The target is the very short patch repair endonuclease from the Terrabacteria group.

Target sequence: MQAVKSRDTAPEKAIRSLLFKKGFRYRIDCRPIEELNRRADILFKSAKIAIFIDGCFWHGCPIHGSQAKSNAAFWMEKIKHNQERDLDTNMKLAQAGWTVIRIWEHEEPEKAVERIIEIFERRKPNP

Starting nanobody, numbered sequentially along the chain: QVQLQESGGGLVQAGGSLRLSCAASGNISSIYIAGWYRQAPGKERELVASIFSNGRTNYADSVKGRFTISRDNAKNTVYLQMNSLKPEDTAVYYCAAGLELRSGGITIFPGAFRYWGQGTQVTVSS

The two are predicted to dock like this:
């Protein structure tokens, strides 16, 4: 089986479709800020909202959960590295005035979209 | 919604100390980033200190070694310990925060300093 892609997954497509249907327009797979080599799955540039849809990584029960424990150390190190990178991304974007929304891949797309819209509508200029 | 309440300001002699507190209330999960800003009359608001949920801190050069920012996650409260105060530290001090908000499998990290308190006056007399 091919490695799980970090973007354009079925849950990601569902969220994008619902947003589009509700009249929202966005960019995909774009850097929120040039100096950070990180790409958001969905980006509202003028609103400064960056959305990341996180795969099974965050729950630790991926398809690989049925594998023998022989890969446990390798897998845990990869997860830890990704968690540290995600935290660093969240912090750097927040410092640059961006709102970051992280959504587990297993989250219901309609609930995710409802929350995204709520955040979008509550946005206001910084003091 | 989220509200920030500062306390601990007042009048103090040069060389003295004050401790500012900022309590967050409302429907929140935790403080993701917090900071203290200050604004003296006729000047722009400036960042004094900030702290992230992982304990990482930053300070303005003018306060390094004199001020310490800290947090109590259980109380959703951020503190600024101000020692060796100078007349130049006279300003209105504002608490600002970005609050991590969780709802099921969705986590929101608001842009830094989207929430602001009303400010507390600190006056340092010579």
């Amino acid at each position: 089986m091919q490695a799980v892609k970090s973007r354009d997954t079925a849950p990601e497509k569902a969220i994008r479709s619902l947003l589009f249907k509700k009249g929202f327009r966005y960019r995909i797979d774009c850097r929120p800020i040039e100096e950070l080599n990180r790409r958001a799955d969905i980006l509202f540039k003028s609103a400064k909202i960056a959305i990341f849809i996180d795969g099974c990584f965050w729950h630790g029960c991926p398809i690989h959960g049925s594998q023998a424990k022989s890969n446990a150390a390798f897998w845990m190190e990869k997860i830890k590295h990704n968690q540290e990178r995600d935290l660093d991304t969240n912090m750097k974007l927040a410092q640059a005035g961006w709102t970051v929304i992280r959504i587990w891949e297993h989250e219901e797309p309609e609930k995710a979209v409802e929350r995204i819209i709520e955040i979008f509508e509550r946005r206001k200029p910084n003091p | 919604q989220v509200q920030l309440q500062e306390s601990g300001g007042g009048l103090v002699q040069a060389g003295g100390s004050l401790r500012l507190s900022c309590a967050a209330s409302g429907n929140i999960s935790s403080i993701y980033i917090a900071g203290w800003y200050r604004q003296a009359p006729g000047k722009e608001r400036e960042l004094v200190a900030s702290i992230f949920s992982n304990g990482r801190t930053n300070y303005a050069d003018s306060v390094k070694g004199r001020f310490t920012i800290s947090r109590d996650n259980a109380k959703n409260t951020v503190y600024l310990q101000m020692n060796s105060l100078k007349p130049e530290d006279t300003a209105v001090y504002y608490c600002a925060a970005g609050l991590e908000l969780r709802s099921g499998g969705i986590t929101i990290f608001p842009g830094a300093f989207r929430y602001w308190g009303q400010g507390t006056q600190v006056t340092v007399s010579s």

All structures and effects described here are model predictions, and none has been tested by experiment.

The G111I mutation in the binder's CDR3 is predicted to hurt binding severely. The backbone of G111 hydrogen-bonds to target W98 and T99, whereas the isoleucine variant cannot be placed reliably on the target. A β-branched side chain may interfere with that close backbone approach, so the starting sequence remains the working design.

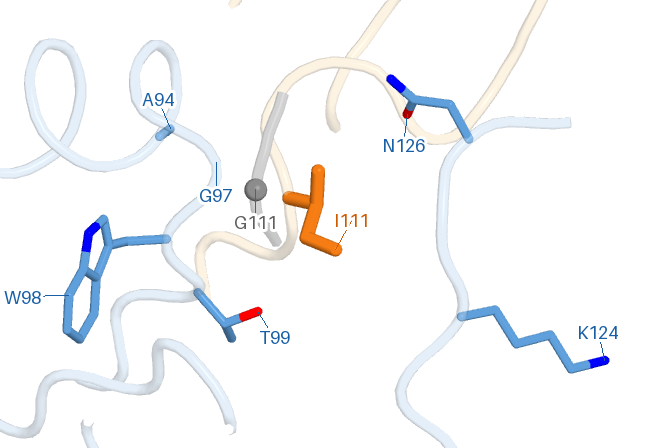
G111I near target G97, W98 and T99, with the old side chain in gray, the new one in orange and target residues in blue. Throughout, dashed lines are the polar contacts of just the one model drawn; only those that persist from model to model count as bonds in the text.

G105V, also in CDR3, seems to hurt predicted binding badly and is dropped. G105 uses its backbone to hydrogen-bond with target W104 and E107. With valine there is no dependable model of the complex, plausibly because its branched side chain crowds this end of the loop.

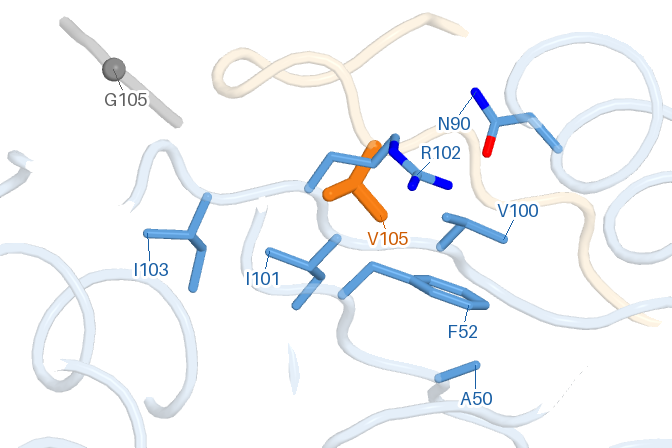
G105V, overlaid on the earlier design's pose, with target V100, I101, R102 and I103.

The predicted effect of R114D on binding is favorable, and it enters the working design. In CDR3, R114 has no persistent contact with the target, while the aspartate just reaches target R122. Replacing a positive charge with a negative one beside an arginine probably improves the electrostatics, even with so little contact.

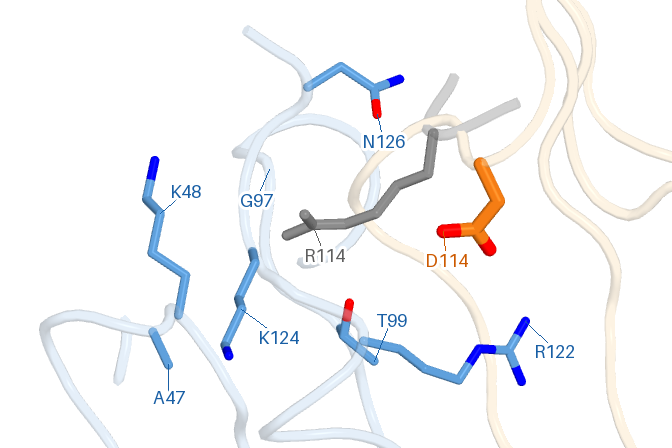
R114D with target T99, R122 and K124.

The R56Q variant looks, in the model, like neither a better nor a worse binder than the working design. In CDR2, R56 forms a salt bridge with target D88 and lies against target M91. Glutamine keeps only the methionine contact, which suggests that the salt bridge adds little net benefit. Arginine stays.

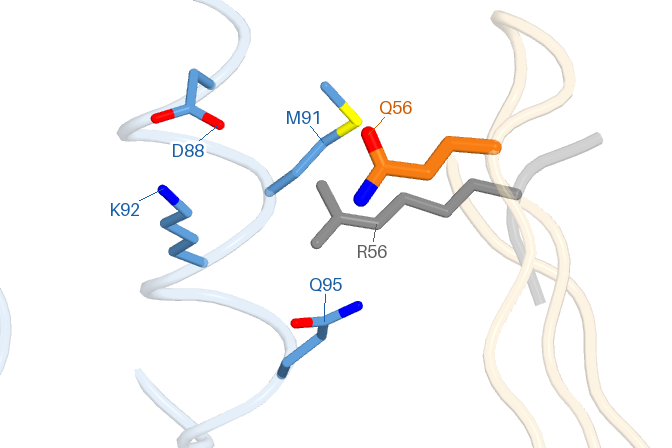
R56Q with target D88, M91 and K92.

If the binder takes Y32V, F52M, I108F and G111Y together, it is expected to bind far less strongly. Beforehand, Y32 in CDR1 brushes target N90, M91 and A94, and F52 in CDR2 rests on target M91, A94 and Q95. In CDR3, I108 sits against target I101, R115 and I119, and G111 hydrogen-bonds to target T99. Afterward, no trustworthy binding arrangement emerges. Tyrosine at 111 is a suspect, given G111I, but the four effects cannot be separated, and all four mutations are discarded.

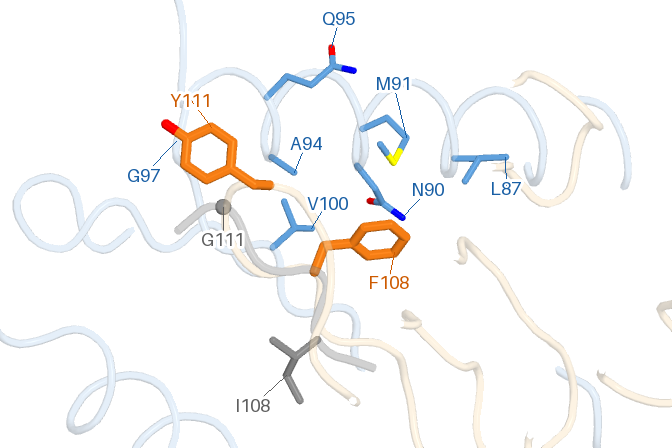
I108F and G111Y with target N90, M91, A94, Q95 and V100.

What P110I produces is much weaker predicted binding, and it is rejected. P110 in CDR3 only grazes target A94, W98 and T99, yet the variant has no reliable placement. Such light contacts do not explain the loss. In this version of the binder, proline's rigid ring may help hold the loop in shape.

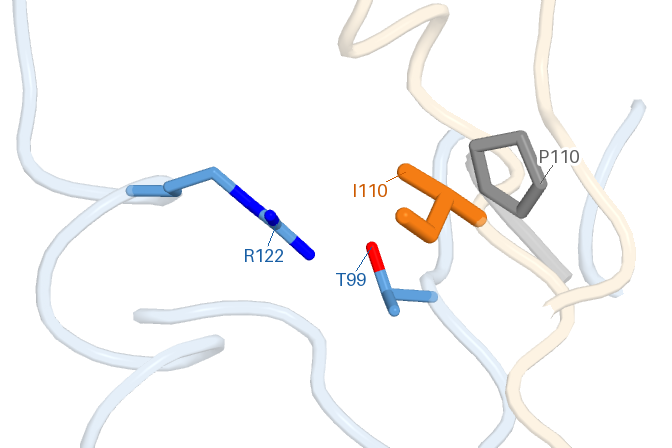
P110I with target T99 and R122.

The paired CDR3 mutations S103T and Y115H are predicted to hurt binding, and neither is kept. Serine and threonine at 103 both skim target R115, and neither residue at binder position 115 makes a lasting target contact. The contacts reveal neither the cause nor the mutation responsible.

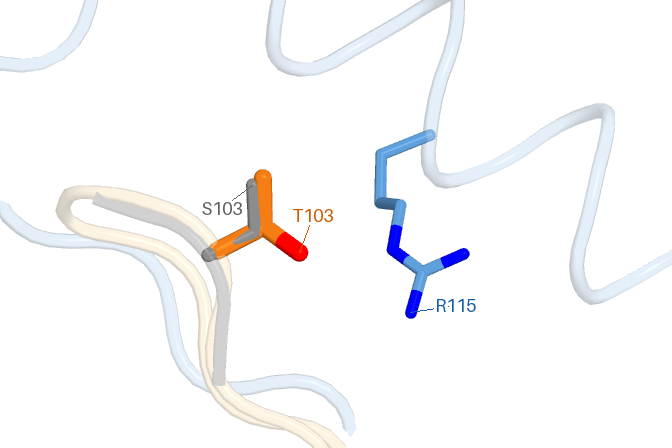
S103T with target R115.

Y32F seems to help predicted binding and joins the working design. Tyrosine makes only glancing contact with target N90, M91 and A94, but phenylalanine settles against all three. The two rings differ by a hydroxyl, and removing it probably lets the ring sit closer to this largely nonpolar patch of helix.

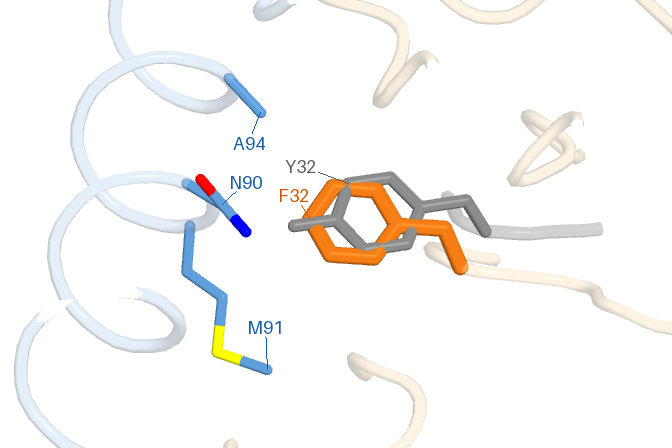
Y32F with target N90, M91 and A94.

The computed effect of G111P with A112I is strongly detrimental, so the pair is set aside. In the working design, G111 lies lightly against target A94, G97, W98 and T99, and binder A112 just reaches target R123. The variant cannot be positioned with confidence. Proline restricts the backbone and lacks an amide hydrogen, which could disturb the loop, but this pair alone cannot assign the blame.

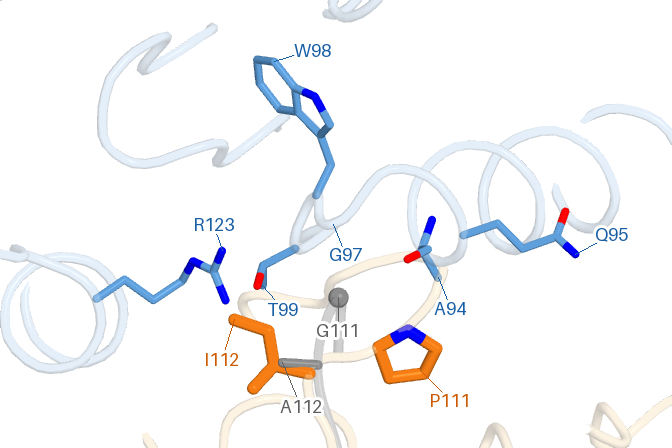
G111P and A112I, overlaid on the earlier design's pose, with target A94, G97, W98 and R123.

The variant with A112I and F113D is modelled as a better binder and becomes the working design. Position 112 trades its faint contact with target R123 for a backbone hydrogen bond to target A94. F113 has no consistent target contact, while D113 edges up to target G97 and R123, where a negative charge should suit the arginine. Elsewhere, binder I33 gains contact with target A94 and Q95, and binder S50 hydrogen-bonds to Q95 as binder F52 leaves it. The binder appears to reseat on the helix, though neither mutation can be credited separately.

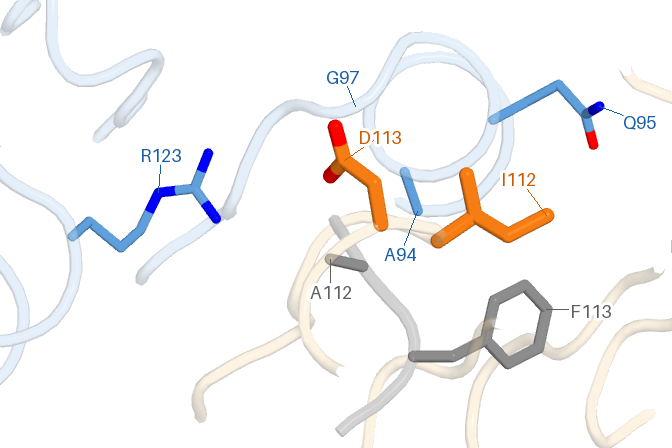
A112I and F113D with target A94, Q95, G97 and R123.

If the binder now takes G111P alone, it is expected to bind much less strongly. G111 makes a backbone hydrogen bond with target W98, and with proline the model finds no convincing complex. Proline is therefore enough to cause the loss in this sequence, perhaps because the surrounding loop, including P110, cannot adjust to it. Glycine stays.

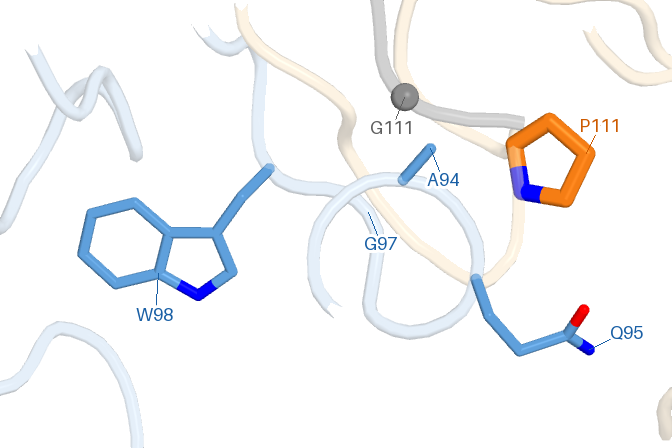
G111P, overlaid on the earlier design's pose, with target A94, Q95, G97 and W98.

What I106F produces in CDR3 is weaker predicted binding, and it is not adopted. I106 nestles among target I103, E107, K111, A112 and R115, and phenylalanine keeps all but I103. Binder G105 also loses its hydrogen bonds to target W104 and E107, and binder F32 leaves target N90. New contacts from binder G111 to target T99 and binder I112 to target Q95 evidently do not compensate. The larger ring may lever this part of the loop off the target.

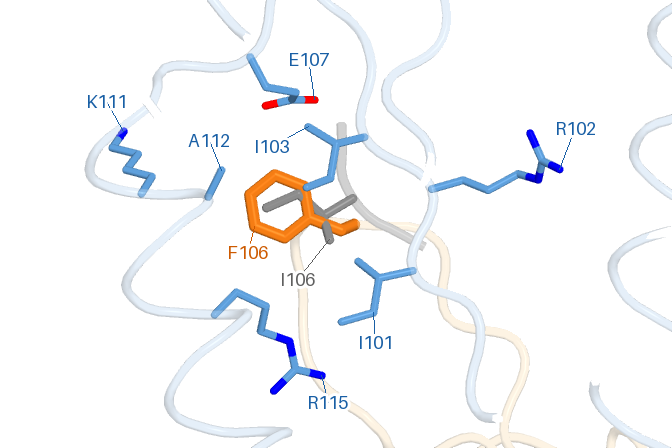
I106F with target I103, E107, K111, A112 and R115.

The F32L mutation is predicted to hurt binding greatly and is discarded. Phenylalanine covers target N90, M91 and A94, whereas leucine holds no stable target contact. Binder N58 and I112 gain contact with target Q95, but binder N54 leaves target M91 and the G105 hydrogen bonds disappear. Hydrophobicity alone seems insufficient here: the site probably needs the reach and flat face of a ring.

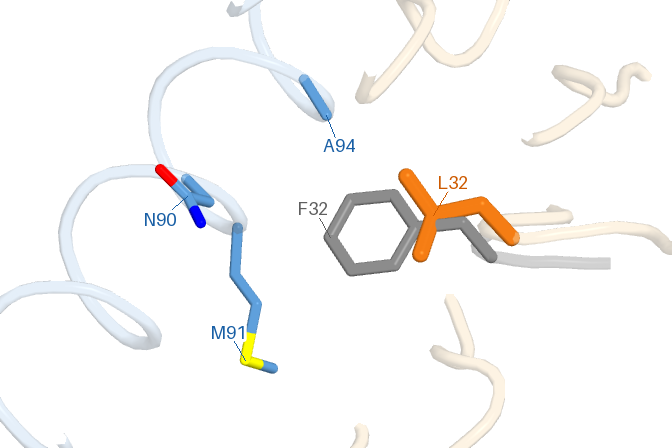
F32L with target N90, M91 and A94.

F32W with G111S seems to hurt predicted binding, and the working design is unchanged. Tryptophan retains phenylalanine's contacts and adds target L87. Serine keeps the backbone bond to target W98, lies against target G97 and W98, and adds a backbone hydrogen bond to target T99. Binder N54 loses target M91, but the mostly richer contacts do not explain the decline, and neither mutation is isolated.

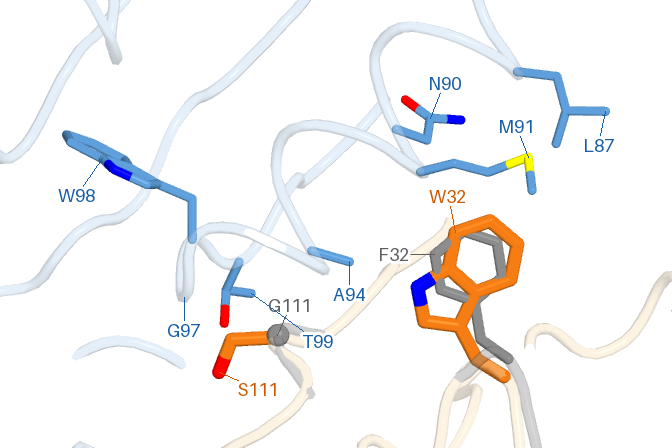
F32W and G111S with target L87, N90, M91, G97, W98 and T99.

The predicted effect of P110I on the current working design is neutral, so proline stays. Both side chains only graze target A94, W98 and T99. Binder L47, N58 and I112 gain contact with target Q95, while binder N54 loses target M91. This same mutation was very damaging before Y32F, A112I and F113D arrived, which suggests that the interface now depends less on this proline.

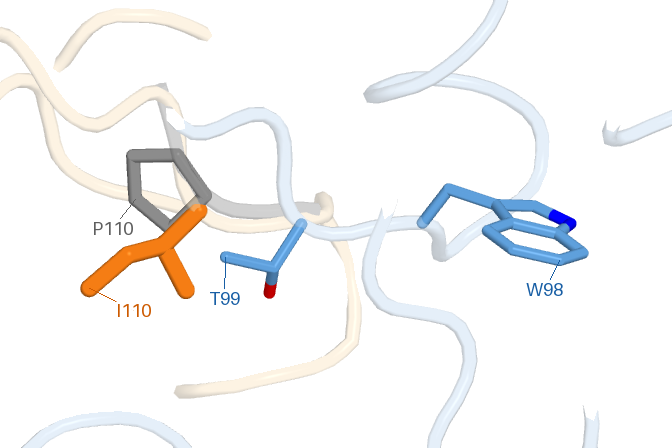
P110I with target W98 and T99.

The variant combining G105A, F109I, P110L and G111P looks like a better binder in the model, and all four mutations are carried forward. Like glycine, A105 bonds to the backbone of target W104. It gives up the hydrogen bond to target E107 but rests against target W104, H106 and E107, so a methyl group appears to fit where valine did not. I109 keeps phenylalanine's contact with target N90 and its backbone bond to target V100, but no longer presses against target V100 and R102. L110 retains proline's light contacts and also brushes target R122.

P111 exchanges the backbone bond to target W98 for close contact with target G97, W98 and T99. Binder F32 also reaches target L87, and binder I112 reaches target Q95. Both earlier G111P variants retained P110, so replacing that neighbor may let the loop accommodate proline, although no single mutation can take the credit.

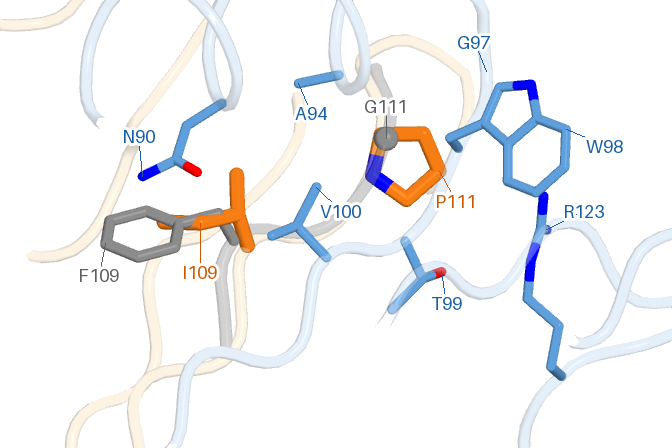
F109I and G111P with target N90, G97, W98, T99 and V100.

This is the best design overall, with a confidently modelled interface and far better predicted binding than the start. It carries Y32F, G105A, F109I, P110L, G111P, A112I, F113D and R114D.

Final sequence: QVQLQESGGGLVQAGGSLRLSCAASGNISSIFIAGWYRQAPGKERELVASIFSNGRTNYADSVKGRFTISRDNAKNTVYLQMNSLKPEDTAVYYCAAGLELRSGAITIILPIDDYWGQGTQVTVSS

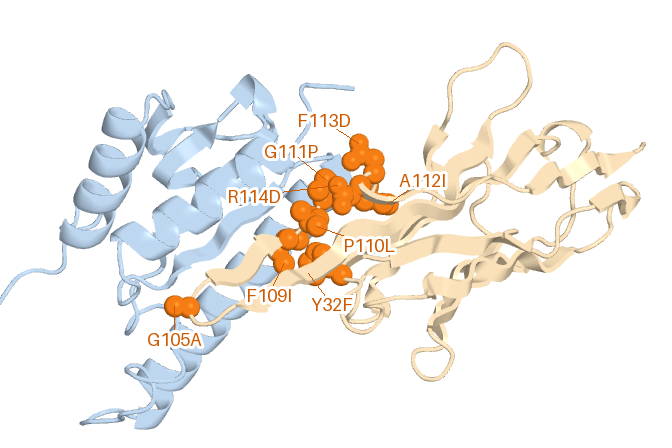
The whole final complex, with the target in pale blue, the binder in pale orange and side chains that differ from the start as orange spheres.

The predictions favor a CDR3 that runs along the target's strand, with binder positions 105, 107 and 109 bonding to the backbones of target W104, R102 and V100. Position 105 should stay small, as glycine or alanine. At 106, isoleucine is preferred over phenylalanine, and I108 supplies hydrophobic contact with target I101, R115 and I119.

On the target's helix from L87 to Q95, the models favor phenylalanine at binder position 32 over tyrosine or leucine, supported by I33, S50, F52 and I112. The R56 salt bridge appears dispensable. Near target R122 and R123, acidic side chains look suitable: D114 ends up in a salt bridge with R122, and D113 arrived in a favorable pair with I112.

The predictions warn against valine at 105, isoleucine at 111, and proline at 111 with the rest of the loop unchanged. Positions 110 and 111 are best judged together with their surroundings, since the same substitution there can fare very differently from one design to the next.